A tryptophan on a helix is the most distinctive feature of this site: a broad, flat side chain that can both pack and hydrogen-bond. It belongs to a periplasmic heavy metal sensor from a Deltaproteobacteria bacterium, and the binder is a 72-residue helical minibinder.

Target sequence: MTHVSRATLIMVLMGWLAPAWAGPPDGMGGPGMMESGPPPGPPAFLKQVFPPKLVMEHQQEIGLRPAQVDAIKQAMHEAQQQLVDLQWRLDAESEALGKLLAADHVDEAAVLAKLGQVTAIEQQVKKVNFTLLVRIKNQLDSQQQEKLRALRPAHPFGPPGGPPP

Starting binder sequence: SISLEEMRSRLREIAREHLGDQDDLIEQAVDQTTNVLLVVKAQEGDDNPFEVSDKEFARARRLFRAMVSPIL

The tryptophan is W88 of the target. In the starting design, binder residue Q43 hydrogen-bonds to it while V40 and E44 pack against it. Nearby, binder R59 forms a salt bridge with target D91, and binder V36 and M67 rest on target L83. Further along, a patch of target prolines and leucines meets the start of the binder's helix 2.

Every structure and every outcome below is computed, by predicting the complex and judging its interface; nothing has been measured, and real binding remains unknown. Each round tries swaps on the parent sequence, meaning the best design so far.

## Round 1: L19D and S69F

Is this binder a worse binder after L19D and S69F than the parent sequence is? Yes, it is predicted to bind far worse. On helix 1, L19 only grazes target P42, and D19 does the same. In the loop after helix 3, S69 hydrogen-bonds to target K126 through both backbone and side chain, and F69 keeps no steady contact. The pose also shifts, and binder D21 loses its hydrogen bond to target H155. A likely factor is that phenylalanine's side chain can't hydrogen-bond, though the two swaps aren't separated. The parent stays.

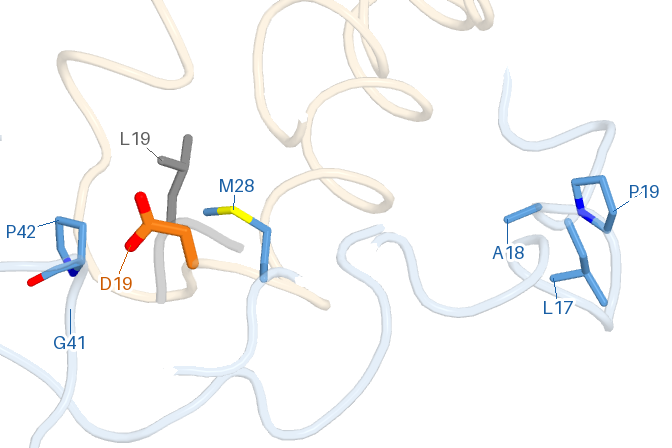
L19D in close-up, with the old side chain gray, the new one orange and target residues, including P42 and G41, in blue. Only one of the repeated predictions is pictured each time, with dashes for its possible hydrogen bonds; only those that persist from model to model count as bonds in the text.

## Round 2: Q28F and I71T

Does the Q28F and I71T variant bind the target less well than the parent sequence? No, it is predicted to bind better. Q28, on helix 2, packs on target P51. F28 reaches a greasier group instead: P52, N129, L132 and L133. In the last loop, I71 gives up its packing on target F45, and T71 makes only slight contact with A22 and K126. D21 also loses its contacts with H155. The large aromatic ring probably suits the prolines and leucines, but the swaps came as a pair. Both carry forward into the new parent sequence.

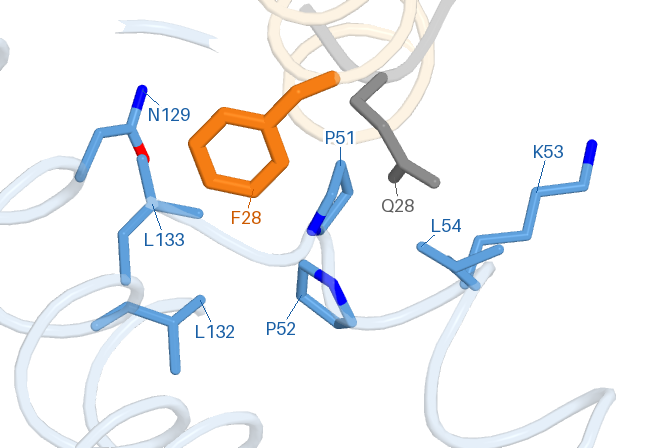
Q28F beside target residues P51, P52, N129, L132 and L133.

## Round 3: V36T and S69G

Which better describes the V36T and S69G variant: a stronger binder than the parent sequence, or a weaker one? Much weaker, by prediction; the model can't settle on a reliable complex at all. In the parent, V36 sits mid-helix 2 against target L83, V84 and Q87, while the backbone of S69 hydrogen-bonds to K126. With no trustworthy pose, the new contacts can't be read. Threonine is more polar than valine, which may fit this largely greasy spot poorly, but S69G could equally be to blame. The parent stays.

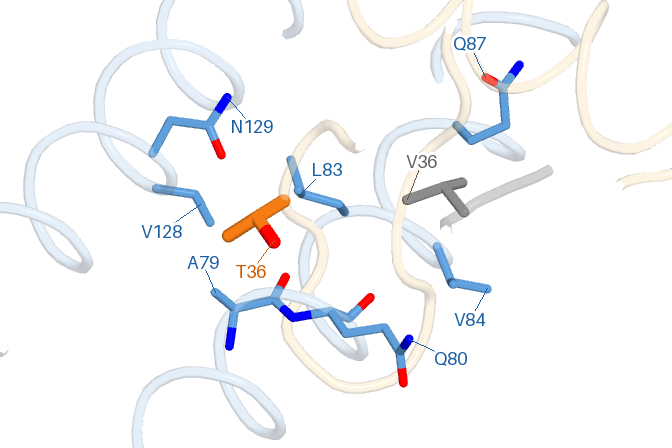
V36T laid onto the parent's pose, near target residues L83, V84 and Q87.

## Round 4: H18E and L25A

Would you please tell me where the H18E and L25A variant stands relative to the parent sequence in terms of binding the target? Level with it, by prediction. H18, at the end of helix 1, has no steady contact, and E18 just brushes target P40. On helix 2, L25 packs on target L46, whereas A25 scarcely reaches it. Alanine's smaller side chain plausibly explains the lost packing, which seems to cost little here. The pose shifts as well. The parent stays.

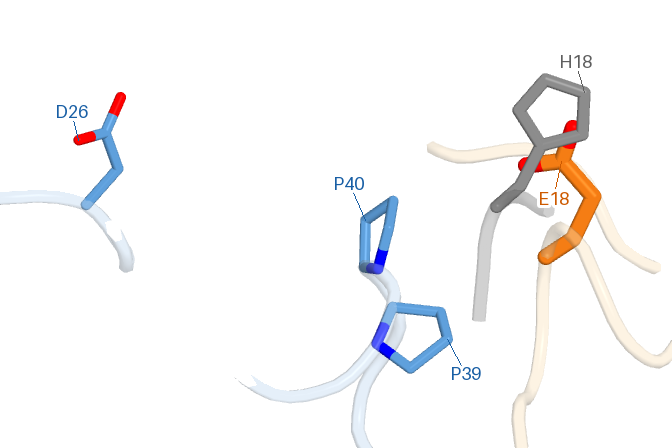
H18E with target residues D26, P39 and P40.

## Round 5: R62N and L72Q

Quick question: do R62N and L72Q make the binder bind the target better? No, predicted binding stays about the same. R62, on helix 3, packs on target L90 and S94 and forms a salt bridge with D91. N62 is shorter and uncharged, so the bridge goes and only a light touch on L90 remains. At the tail, L72 has slight contacts with T119 and E122, while Q72 packs on target M14. That new contact may offset the loss. The parent stays.

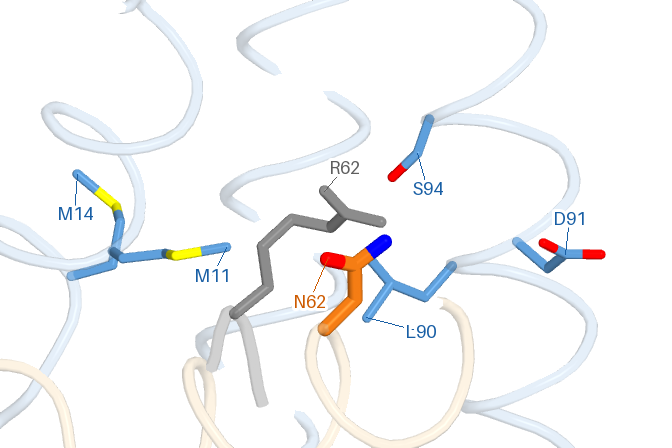
R62N near target residues L90, D91 and S94.

## Round 6: Q32I and V68D

Is this binder a worse binder after Q32I and V68D than the parent sequence is? Yes, it is predicted to bind worse. Q32, on helix 2, packs on target L83 and hydrogen-bonds to N129. I32 keeps the packing but loses the hydrogen bond, as a purely hydrocarbon side chain must. On helix 3, V68 lightly touches K126 and D68 doesn't. The pose shifts, and the S69 backbone loses its hydrogen bond to K126. Losing polar contacts may explain the drop, though neither swap is isolated. The parent stays.

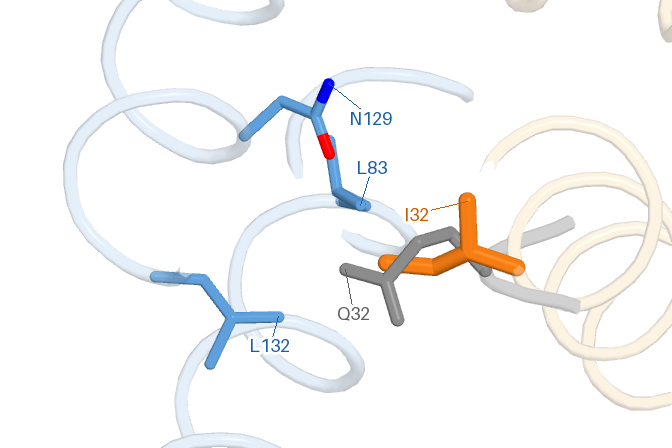
Q32I beside target residues L83, N129 and L132.

## Round 7: L25A and A29F

Does the L25A and A29F variant bind the target less well than the parent sequence? No, it is predicted to bind better. This time A25 still packs on target L46. One turn along helix 2, A29 has no steady contact, while F29 packs on both L46 and N129. The pose shifts: binder Q22 gains a hydrogen bond to the backbone of P43, and R62 loses its salt bridge with D91. L25A was also in the level round 4, so the added aromatic surface at 29 is the likelier source of the gain, though not a proven one. Both swaps carry forward.

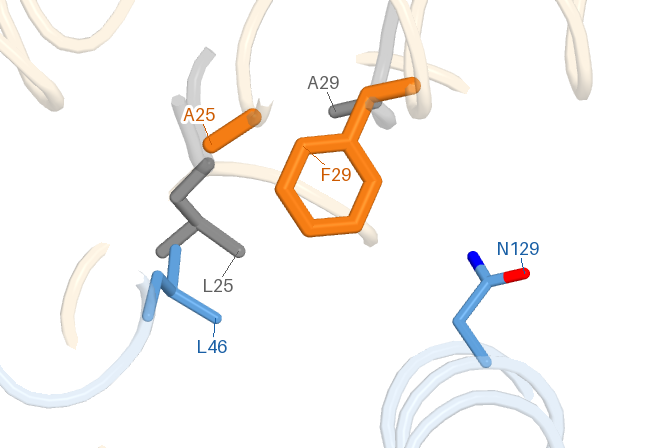
L25A and A29F around target residues L46 and N129.

## Round 8: F29Y and R59F

Which better describes the F29Y and R59F variant: a stronger binder than the parent sequence, or a weaker one? A far weaker one, by prediction, with no dependable pose. The parent's F29 packs on L46 and N129. R59, on helix 3, packs on target Q87 and D91 and forms a salt bridge with D91. Phenylalanine carries no charge, so it can't replace that bridge, but the tyrosine might be the problem instead. The parent stays.

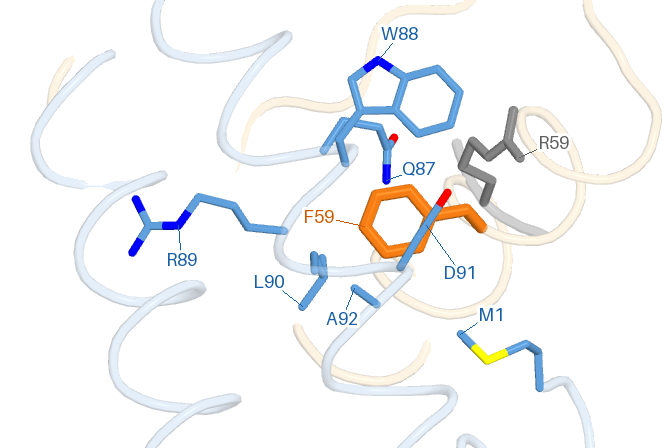
R59F laid onto the parent's pose, near target residues Q87, W88 and D91.

## Round 9: Q22E and L63I

Would you please tell me where the Q22E and L63I variant stands relative to the parent sequence in terms of binding the target? Level with it, by prediction. Q22, in the loop before helix 2, packs on target K47 and hydrogen-bonds to the backbone of P43. E22 trades that hydrogen bond for a salt bridge with K47, as opposite charges allow. On helix 3, I63 keeps L63's packing on Q87 and V125 and adds L90. F29 loses its contact with L46, so gains and losses may cancel. The parent stays.

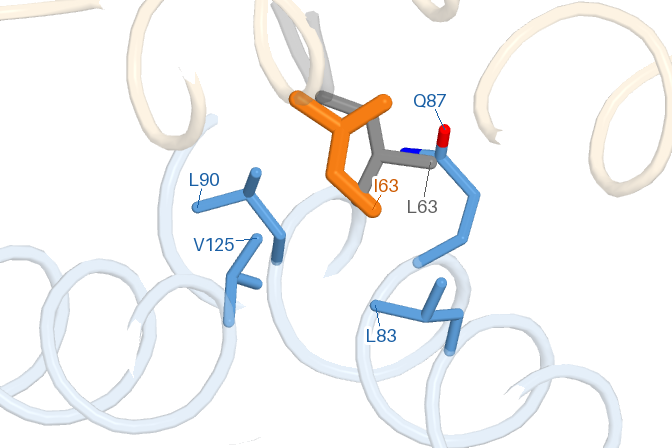
L63I among target residues L83, Q87, L90 and V125.

## Round 10: L19F and E44L

Quick question: do L19F and E44L make the binder bind the target better? No, predicted binding stays about the same. L19 grazes P42 and L46, while the bigger F19 packs on P43 and L46. On helix 2, L44 packs on W88 just as E44 does, so a charge seems unnecessary there. The pose shifts, and M67 loses its packing on V125, which may offset what F19 adds. The parent stays.

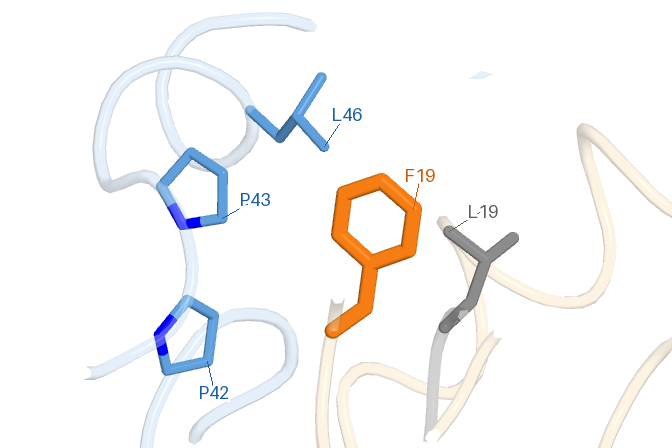
L19F with target residues P42, P43 and L46.

## Round 11: Q32L and V36I

Is this binder a worse binder after Q32L and V36I than the parent sequence is? Yes, it is predicted to bind worse. L32 packs on target W16 and L83 but gives up Q32's hydrogen bond to N129. I36 keeps V36's contacts with L83, V84 and Q87 and adds Q80. Elsewhere, F28 loses N129 and M67 loses V125 as the pose shifts. The extra greasy contact evidently doesn't compensate, and the missing hydrogen bond is again a plausible reason, as in round 6. The parent stays.

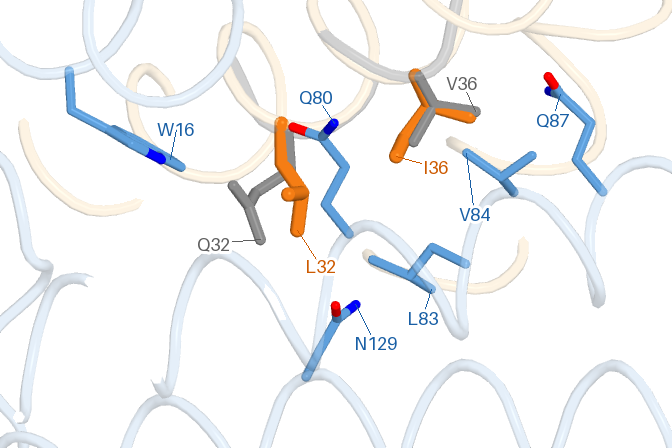
Q32L and V36I near target residues W16, Q80, L83, V84, Q87 and N129, with the old binder laid onto the new pose.

## Round 12: F28P and R65K

Does the F28P and R65K variant bind the target less well than the parent sequence? Yes, far less well, by prediction. F28 packs on P51, P52, N129, L132 and L133; P28 keeps only P51. On helix 3, neither R65 nor K65 has steady contact with the target. The pose shifts, costing Q22 its hydrogen bond to P43 and F29 its packing on L46. Proline fits poorly within helices and has no aromatic ring, so F28P is the likelier culprit. The parent stays.

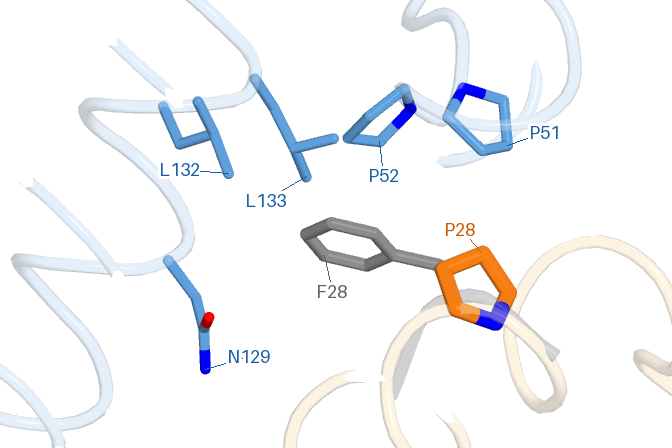
F28P beside target residues P51, P52, N129, L132 and L133.

## Round 13: R62L and L72A

Which better describes the R62L and L72A variant: a stronger binder than the parent sequence, or a weaker one? Neither; the two are predicted to bind equivalently. R62 packs on L90 and S94 and hydrogen-bonds to S94. L62 keeps only L90, since its side chain can't hydrogen-bond. Residue 72 has no steady contact before or after. Together with round 5, this suggests that position 62 is forgiving. The parent stays.

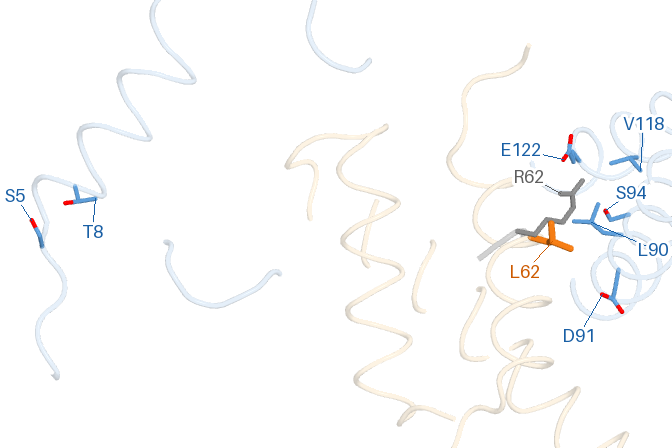
R62L near target residues L90, D91 and S94.

## Round 14: P70D and L72F

Would you please tell me where the P70D and L72F variant stands relative to the parent sequence in terms of binding the target? Level with it, by prediction. In the final loop, P70 packs on target W16, while D70 only brushes K126. F72 lightly touches P43, where L72 had no steady contact. The pose shifts and R62 regains its salt bridge with D91, which may make up for the lost packing. The parent stays.

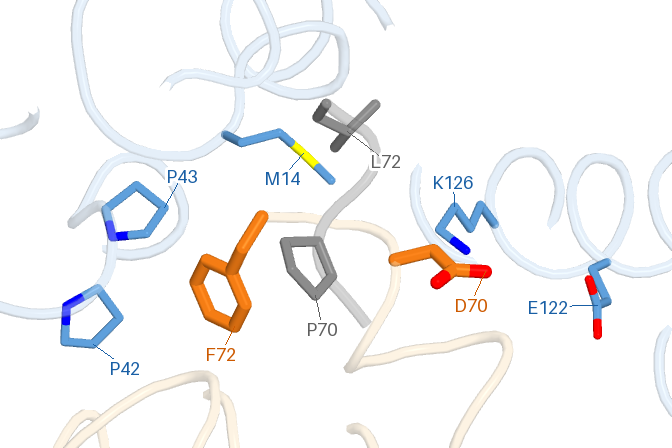
P70D and L72F near target residues P42, P43 and K126, with the old binder laid onto the new pose.

## Round 15: F28Y and R65M

Quick question: do F28Y and R65M make the binder bind the target better? No, predicted binding stays about the same. Y28 keeps every packing contact of F28 and adds a hydrogen bond to N129, while residue 65 still has no steady contact. The aromatic ring is preserved, which probably matters more here than the extra hydroxyl. The parent stays.

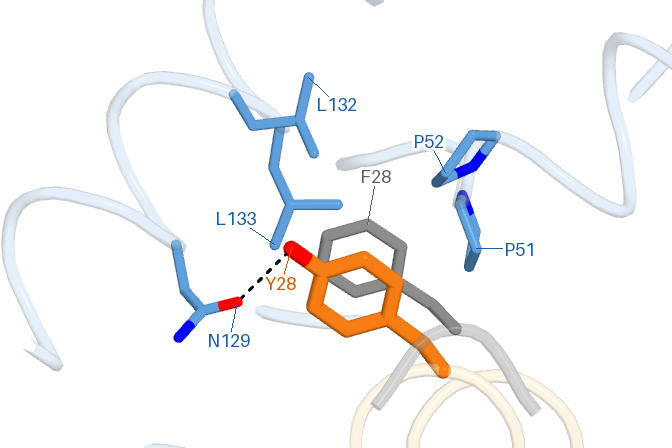
F28Y with target residues P51, P52, N129, L132 and L133.

## Round 16: F29Y and Q43H

Is this binder a worse binder after F29Y and Q43H than the parent sequence is? Yes, far worse, by prediction, and again no reliable pose emerges. The parent's F29 packs on L46 and N129, and Q43 hydrogen-bonds to W88. F29Y was also present in round 8, so the added polar hydroxyl is a reasonable suspect, but it has never been tried alone. The parent stays.

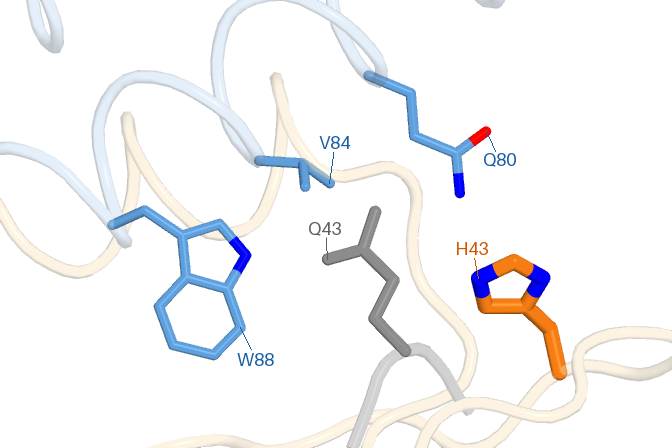
Q43H laid onto the parent's pose, near target residues Q80, V84 and W88.

## Round 17: S9A and H18R

Does the S9A and H18R variant bind the target less well than the parent sequence? Yes, far less well, by prediction, with no pose to trust. Both residues are on helix 1. S9 has no steady contact, and H18 only skims G41, P42 and P43. Those contacts don't explain so large a loss. The parent stays.

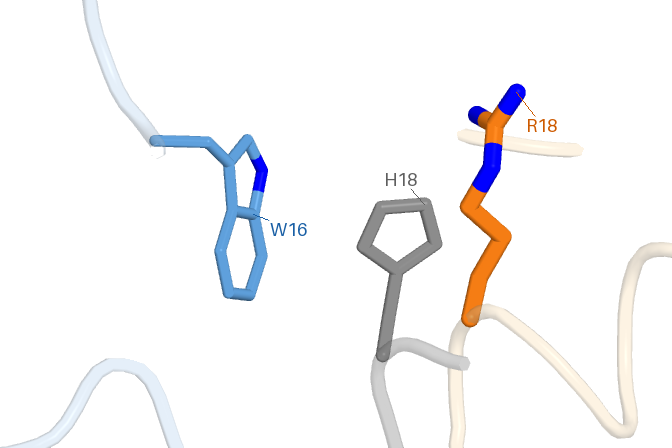
H18R laid onto the parent's pose, with target residue W16.

## Round 18: V39T and R59H

Which better describes the V39T and R59H variant: a stronger binder than the parent sequence, or a weaker one? Neither; predicted binding is equivalent. T39 keeps V39's packing on V84 and adds a hydrogen bond to Q80. H59 loses R59's salt bridge with D91 but hydrogen-bonds to that residue, and its backbone hydrogen-bonds to Q87. Q43 loses its hydrogen bond to W88, while R62 gains a salt bridge with D91. Histidine is polar, which may be why it still engages D91. The parent stays.

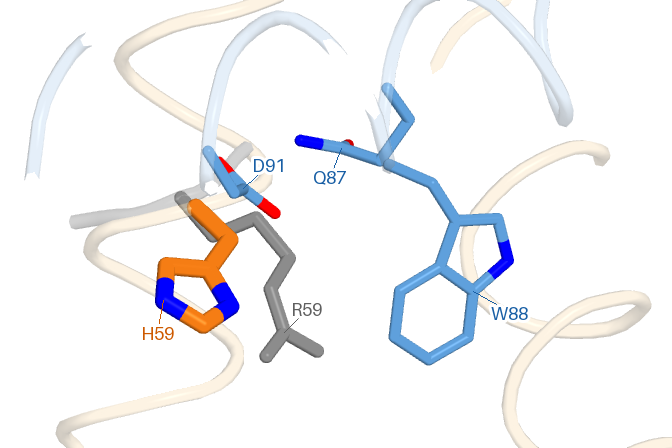
R59H beside target residues Q87, W88 and D91.

## What this target wants from a binder

The overall best is the parent from round 7, carrying Q28F, I71T, L25A and A29F. It is predicted to bind far better than the starting design.

Final binder sequence: SISLEEMRSRLREIAREHLGDQDDAIEFFVDQTTNVLLVVKAQEGDDNPFEVSDKEFARARRLFRAMVSPTL

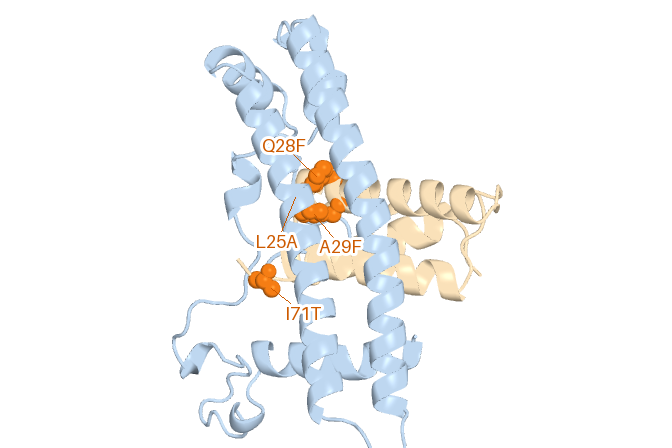
The whole final complex, with the target pale blue, the binder pale orange and the side chains that differ from the start shown as orange spheres.

The predictions favor a binder whose helix 2 carries most of the interface. Position 28 wants an aromatic: phenylalanine and tyrosine both suit the target's P51, P52, L132 and L133, and proline looks like a poor choice. Position 29 favors phenylalanine against L46 and N129; tyrosine appears in two failed pairs, so it is best avoided, with some doubt. Position 32 favors glutamine, which packs on L83 and hydrogen-bonds to N129, since both greasy replacements came with weaker predictions. Valine remains the safest choice at 36, against L83, V84 and Q87, though its replacements were always paired with other swaps.

On helix 3, position 59 favors a polar side chain that can engage D91, either arginine or histidine. Position 63 accepts leucine or isoleucine, and position 62 tolerates wide variation. Around W88, position 44 accepts glutamate or leucine. In the loop after helix 3, S69 is worth keeping for its backbone hydrogen bond to K126, as both pairs that replaced it fared far worse.

The broader lesson is to put aromatics against the proline and leucine patch, keep the polar contacts to N129 and D91, and be wary of trading a hydrogen bond for more grease. Helix 1 calls for caution too: it makes few contacts, yet some swaps there accompany large predicted losses.